Student: How does a nanobody grip a surface where flexible, greasy methionines lie among aromatic rings, polar groups and lysines? That is the problem at this site on a TfoX family protein from Sphingobacterium.

The target is: MAYNNELVNRVRERLSLEDNMEVEEKKMFSGLSFLVNGKMCINISHDNLMCRYNAELEDEVSGKKGFLPMMMKGKQLKGYCYVEPSGFQKSDDFEYWIKTCLDYNPSAKASKKKM

The starting nanobody is: QVQLVESGGGLVQPGGSLRLSCAASGSTDGIEEMGWYRQAPGEQRESVASMFYSGRAYYADSVKGRFTISRDNAKNTVALQMNSLKPEDTAVYYCHAQALEDGGFPDYWGQGTQVTVSS

The two are predicted to dock like this:
Amino acid sequence: MAYNNELVNRVRERLSLEDNMEVEEKKMFSGLSFLVNGKMCINISHDNLMCRYNAELEDEVSGKKGFLPMMMKGKQLKGYCYVEPSGFQKSDDFEYWIKTCLDYNPSAKASKKKM
Amino acid sequence: QVQLVESGGGLVQPGGSLRLSCAASGSTDGIEEMGWYRQAPGEQRESVASMFYSGRAYYADSVKGRFTISRDNAKNTVALQMNSLKPEDTAVYYCHAQALEDGGFPDYWGQGTQVTVSS
Repeated sequence: MAYNNELVNRVRERLSLEDNMEVEEKKMFSGLSFLVNGKMCINISHDNLMCRYNAELEDEVSGKKGFLPMMMKGKQLKGYCYVEPSGFQKSDDFEYWIKTCLDYNPSAKASKKKM
Repeated sequence: QVQLVESGGGLVQPGGSLRLSCAASGSTDGIEEMGWYRQAPGEQRESVASMFYSGRAYYADSVKGRFTISRDNAKNTVALQMNSLKPEDTAVYYCHAQALEDGGFPDYWGQGTQVTVSS
């Protein structure tokens, strides 16, 4: 109900194929977050992916099947989106979203933590 | 910082109705998702219903068709209309909000309101 475990497993398996990455899973009450190298990369929310992407790619990303904008105060928050199941049923589409998130991750801001 | 205050809990007979309400205050600009979780004695806290800022709603299978979530974005409130209540709906109901803050989506919780469904 809160989030789809089958989708979590699918993302986990895909990320396990990447070399030289530190992957951490953080359980939230409304979802599960995959942190890559200490930075939030891709989440599961209900049956959706929640993707963090390079906002400069907005025109490309917003045209993809299953794209759902993240809204805040009635405006789209570019750089974050949901992807509904229709947008990742095919393996090529799923791969697109995984790569899109991974490509942005080195540029992503880390959570504010003091060492 | 987001503060959540619930109201509307109580004692009701099976088949009855209750309406829960929750108001958010503080740093509310980043709130994306608001909803309701519940916890019965000896059980884990479970999702009941939630709604994105856009109005897209999600429901647990056990409450689908009986409960309706609604949200007033201008007032930062979320409500849960609970109809056809059953004894198994007895729980403490918690308002929940998830907000975007500095690259993360922290969870915020109310203190909870008791709902008791009993003869």

Tutor: Every structure and binding outcome here comes from computation, with nothing measured. Numbering runs sequentially along each chain, without an antibody scheme.

Student: What happens with binder Tyr53 to Arg and Tyr59 to Phe, both in CDR2?

Tutor: The variant ranks lower, so the start remains the incumbent. Tyr53 lies against target Met71, Lys73 and Gly74 and hydrogen-bonds to the Gly74 backbone, whereas arginine reaches only Met71 and Met72. Position 59 makes no steady contact either way, so losing Tyr53 is the likelier cause.

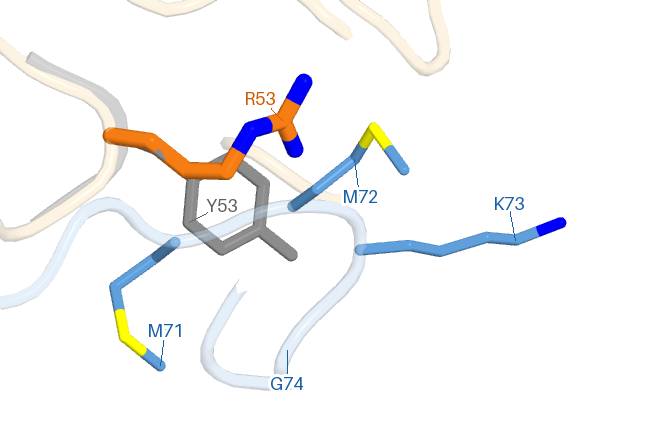
Binder Tyr53 to Arg, with the old side chain gray, the new one orange and target Met71 through Gly74 blue. Here and below, any dashes link polar atoms that lie close in one sampled model; the text goes by what most predictions agree on, which may be fewer bonds.

Student: And Asp29 to Tyr in CDR1, with Ser50 to Lys in CDR2?

Tutor: Predicted affinity decreases sharply. Asp29 forms a salt bridge with target Lys73, and Ser50 hydrogen-bonds to target His46. The variant cannot be placed reliably, so lost charge pairing and crowding are only possible explanations.

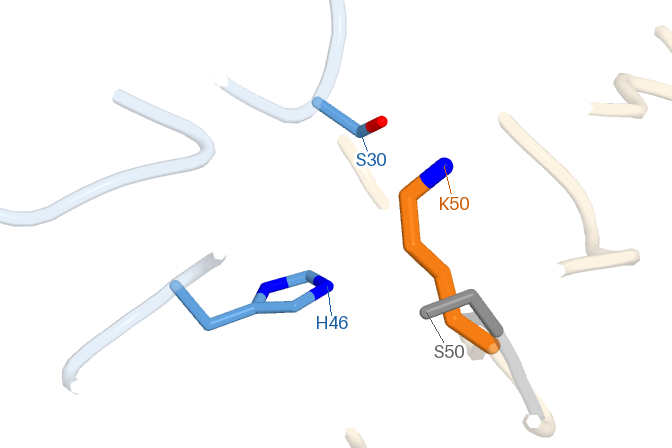
Binder Ser50 to Lys beside target Ser30 and His46.

Student: What about Phe52 to Leu in CDR2 and Leu100 to Phe in CDR3?

Tutor: It ranks about level, and the incumbent stays. Leu52 keeps target Tyr82 but loses His46. Position 100 trades target Met72, Leu77 and Tyr80 for Met28, Met50 and Met70, while binder Phe105 gives up Met50. Packing seems to be redistributed without a net gain.

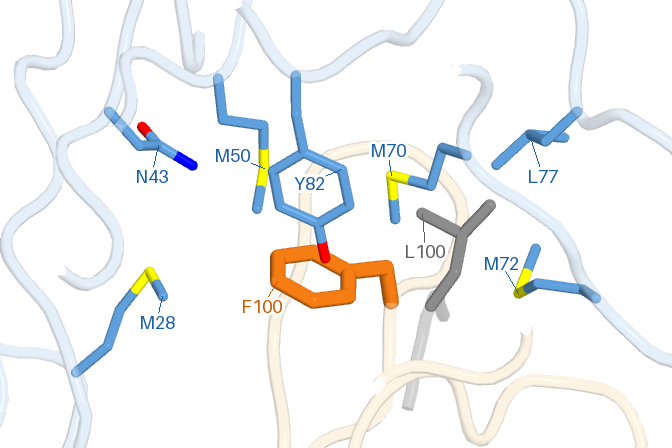
Binder Leu100 to Phe among target Met28, Met50, Met70, Met72 and Leu77.

Student: How about Gly30 to Asn in CDR1 and Ser54 to Ile in CDR2?

Tutor: This is predicted to bind better and becomes the incumbent. Both old residues only graze the target. Now Asn30 rests on target Met72, Ile54 covers target Leu68 and Met71, and binder Phe52 also reaches Leu68. Covering these hydrophobic side chains plausibly helps, though neither substitution can be credited alone.

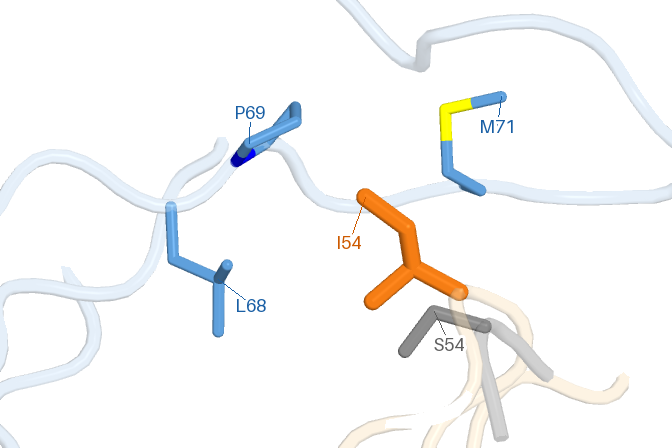
Binder Ser54 to Ile near target Leu68, Pro69 and Met71.

Student: What comes of Phe52 to Tyr with Gly104 to Leu in CDR3?

Tutor: Predicted affinity increases, and both are carried forward. Tyr52 keeps the ring's packing against target His46, Leu68 and Tyr82, while its hydroxyl allows hydrogen bonds to Ser45 and Asn48. Leu104 meets target Lys26, where glycine only brushed Met40. Either or both could account for the gain.

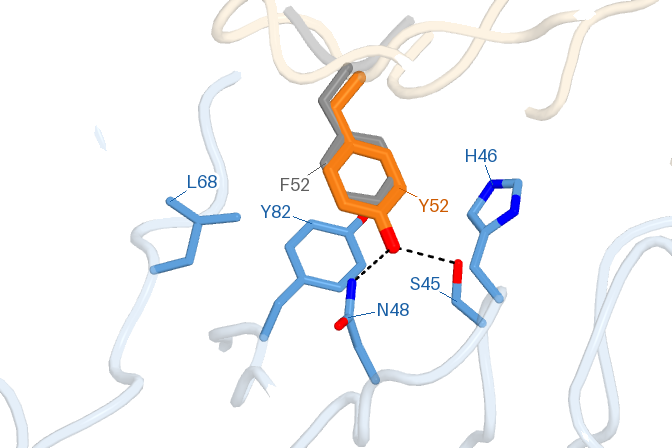
Binder Phe52 to Tyr among target Ser45, His46, Asn48, Leu68 and Tyr82.

Student: And Ser50 to His with Gly103 to Ile in CDR3?

Tutor: That scores below the incumbent. His50 touches target His46 but lacks serine's hydrogen bond to it. Ile103 adds packing against target Met40, Ala110 and Ser111, where glycine offered almost none. The lost bond may outweigh that addition, or the loop may need glycine's flexibility.

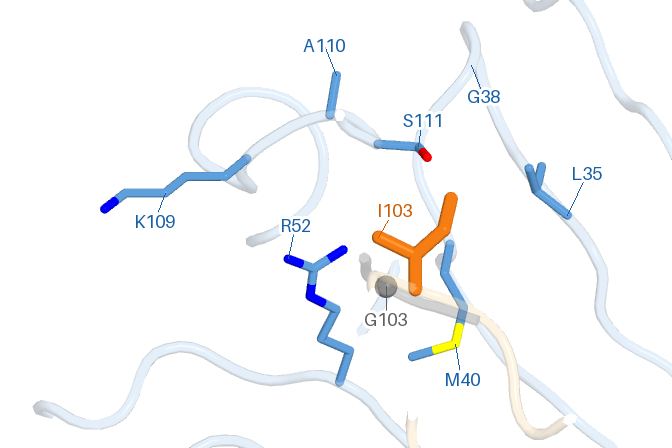
Binder Gly103 to Ile near target Met40, Ala110 and Ser111.

Student: What about Tyr52 to Ser and Tyr53 to His?

Tutor: The pair is predicted to be very harmful. It removes two tyrosines that each combine packing with hydrogen bonding, one around target His46 and Asn48, the other along Met71 through Gly74. No dependable pose emerges, so the new contacts are unknown.

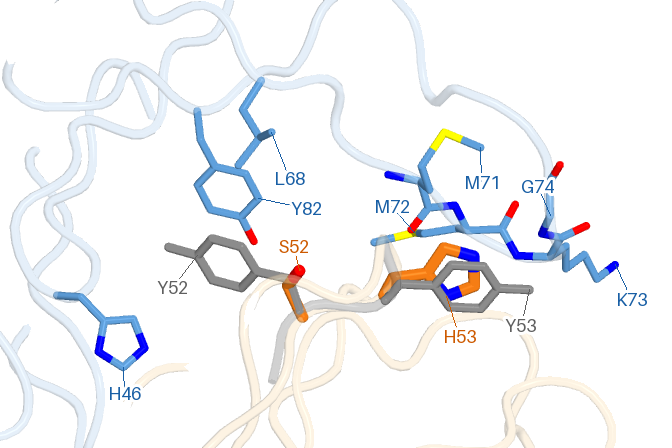
Binder Tyr52 to Ser and Tyr53 to His, laid onto the incumbent's pose near target His46, Met71, Gly74 and Tyr82.

Student: How does Tyr52 to Leu with Ile54 to Asn fare?

Tutor: It is predicted to bind worse. Leu52 retains only target Tyr82 and has no side-chain group for hydrogen bonding. Asn54 keeps target Met71 but loses Leu68. Both positions thus leave that leucine, which probably suits a nonpolar partner.

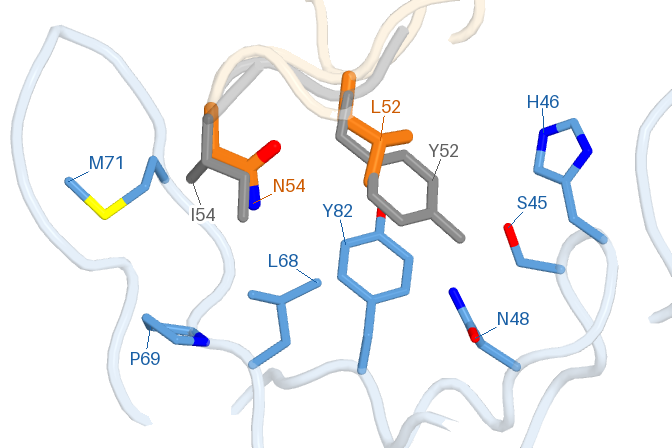
Binder Tyr52 to Leu and Ile54 to Asn near target Leu68, Met71 and Tyr82.

Student: And Tyr52 to Arg with Asp107 to Ser in CDR3?

Tutor: This ranks far lower. Arg52 still hydrogen-bonds to target Ser45 and Asn48 and touches Tyr82, but loses His46 and Leu68. Ser107 gives up aspartate's bond to the target Phe29 backbone and most of its packing there. Binder Tyr58 and Gln98 lose hydrogen bonds too. Keeping position 52's polar partners is apparently not enough.

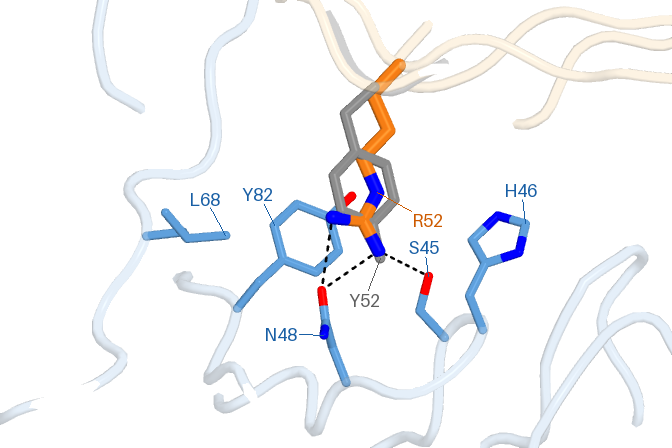
Binder Tyr52 to Arg among target Ser45, His46, Asn48 and Tyr82.

Student: What happens with Asp29 to Ser and Tyr52 to His?

Tutor: Predicted affinity decreases greatly. Ser29 still touches target Lys73 but cannot pair with its charge. His52 keeps only target Tyr82, suggesting that the smaller ring cannot span tyrosine's contacts. The two losses cannot be separated.

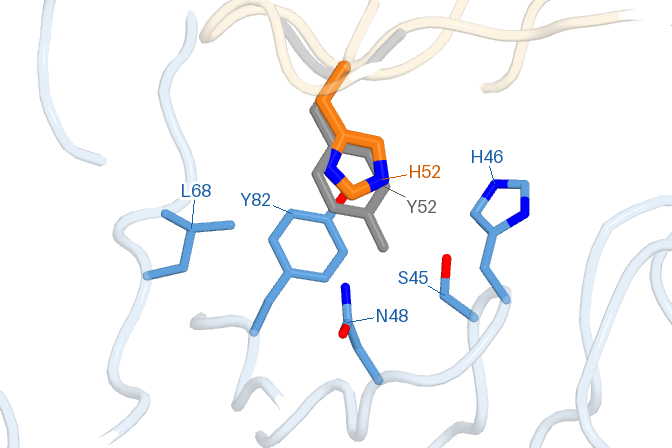
Binder Tyr52 to His beside target Ser45, Asn48 and Tyr82.

Student: How about Gly103 to Asp and Leu104 to Phe?

Tutor: Together they are predicted to be harmless but no improvement, so neither is kept. Asp103 gains a salt bridge to the target's Arg52 and a hydrogen bond to its Tyr80, while position 104 shifts from target Lys26 to Lys114. These contacts do not explain the lack of gain.

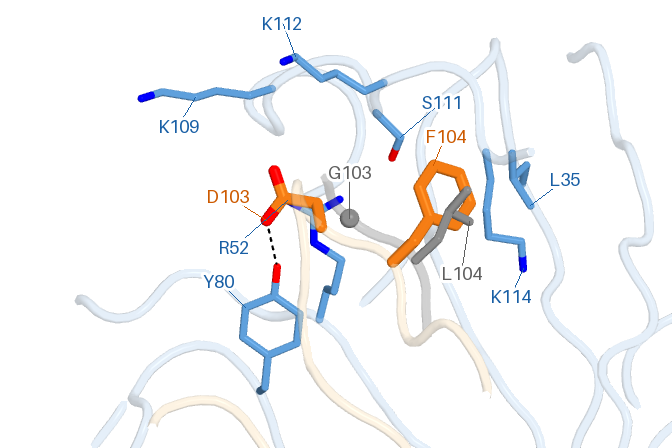
Binder Gly103 to Asp and Leu104 to Phe near target Arg52, Tyr80 and Lys114.

Student: And Tyr52 to Lys with Asp107 to Tyr?

Tutor: The variant scores far below the incumbent. Lys52 hydrogen-bonds to target Ser45 and Tyr82 but loses Asn48, His46 and Leu68. Tyr107 spreads over target Met28, Phe29 and Met115 without the backbone bond, and binder Gln98 loses its bond to target Ser30. The added bulk does not appear to compensate.

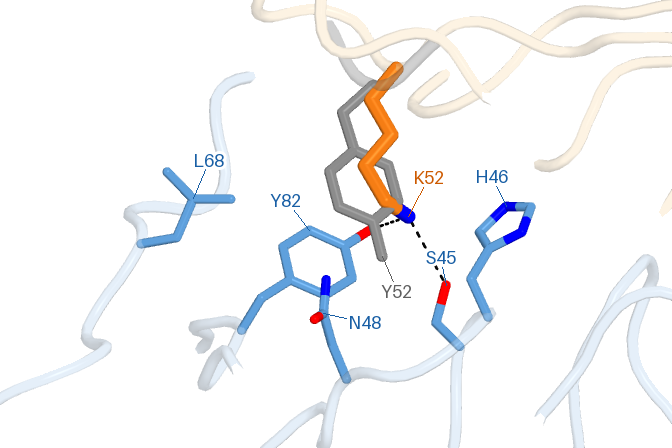
Binder Tyr52 to Lys among target Ser45, His46, Asn48 and Tyr82.

Student: What of Tyr52 to Ile and Asp107 to Leu?

Tutor: That ranks lower. Ile52 touches only target Tyr82, and Leu107 rests on target Phe29, which binder Trp109 no longer reaches. Both substituted positions lose their hydrogen bonds, suggesting that hydrocarbon alone is an incomplete match.

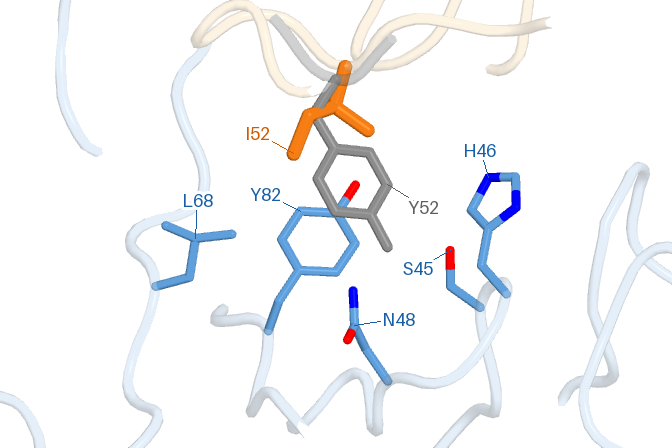
Binder Tyr52 to Ile near target His46, Leu68 and Tyr82.

Student: And Tyr52 to Pro with Gly103 to Trp?

Tutor: It is predicted to bind much worse. Pro52 has no lasting target contact, and binder Asp107 loses its bond to target Phe29. Trp103 reaches well beyond glycine, to target Arg52, Tyr80, Lys109 and Ser111, but this seemingly cannot repay the losses. Proline may also distort CDR2.

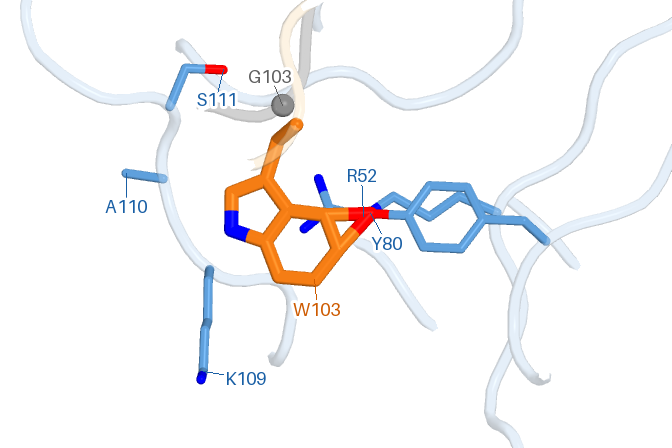
Binder Gly103 to Trp beside target Arg52, Tyr80, Lys109 and Ser111.

Student: What about Ile31 to Tyr in CDR1 and Ile54 to Trp?

Tutor: Predicted affinity decreases steeply. Position 31 loses its faint touch on target Met72, and binder Tyr53 also loses Met72. Trp54 keeps isoleucine's partners, target Leu68 and Met71, and adds Pro69. These modest changes hardly explain so large a drop, though the bulky rings might disturb the loops.

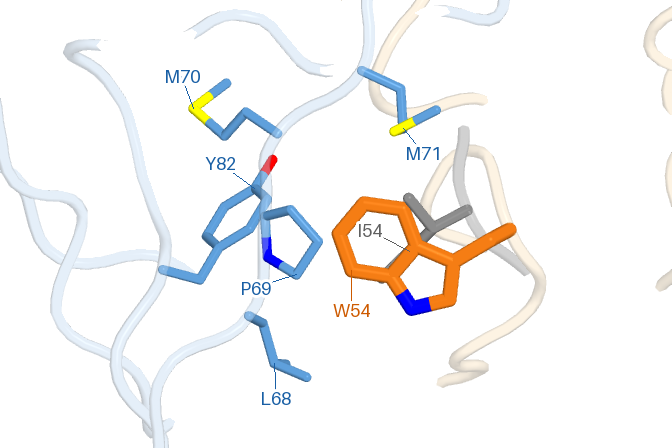
Binder Ile54 to Trp near target Leu68, Pro69 and Met71.

Student: How do Glu32 to Ile in CDR1 and Arg56 to Tyr in CDR2 fare?

Tutor: Predicted affinity is about unchanged, and the incumbent stays. Ile32 keeps target Met70 and Met72 but loses the hydrogen bond to Tyr82. Tyr56 keeps target Leu68 and replaces a salt bridge to Glu84 with a hydrogen bond. A new backbone bond between binder Asp102 and target Lys112 may offset some losses.

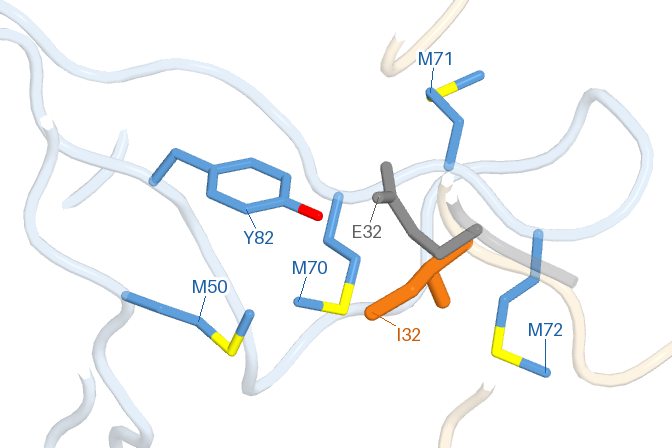
Binder Glu32 to Ile beside target Met70, Met72 and Tyr82.

Student: Which design ranks highest overall?

Tutor: The one carrying Gly30 to Asn, Phe52 to Tyr, Ser54 to Ile and Gly104 to Leu. It is predicted to bind far better than the start, with a confidently modelled interface.

Its sequence is: QVQLVESGGGLVQPGGSLRLSCAASGSTDNIEEMGWYRQAPGEQRESVASMYYIGRAYYADSVKGRFTISRDNAKNTVALQMNSLKPEDTAVYYCHAQALEDGLFPDYWGQGTQVTVSS

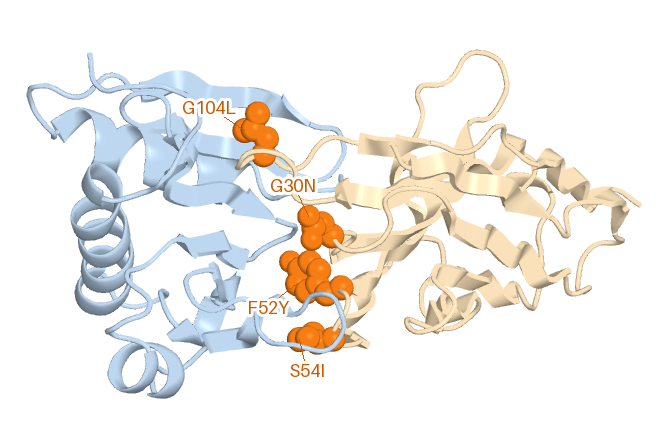
The final complex, with the target pale blue, the binder pale orange and side chains that differ from the start as orange spheres.

Student: So what does this target want from a binder?

Tutor: The predictions favor side chains that pack and hydrogen-bond at once: binder Tyr52 among target Ser45, His46, Asn48 and Tyr82, and binder Tyr53 along target Met71 through Gly74. They also favor medium-sized side chains, Asn30, Ile54 and Leu104, against target Met72, Leu68 and Lys26 respectively.

The favored design keeps Asp29 paired with target Lys73, a small Ser50 bonded to target His46, and Phe105 on the target's methionines. Asp107 joins framework Tyr37 and Trp109 around target Phe29. Binder positions 32, 56, 100 and 104 appear more tolerant.

Because substitutions come in pairs, each preference is an inference. Still, the predictions argue against replacing Tyr52 or Tyr53, putting large rings at 31 and 54 together, or trading the polar contacts at 29, 50 and 107 for bulk.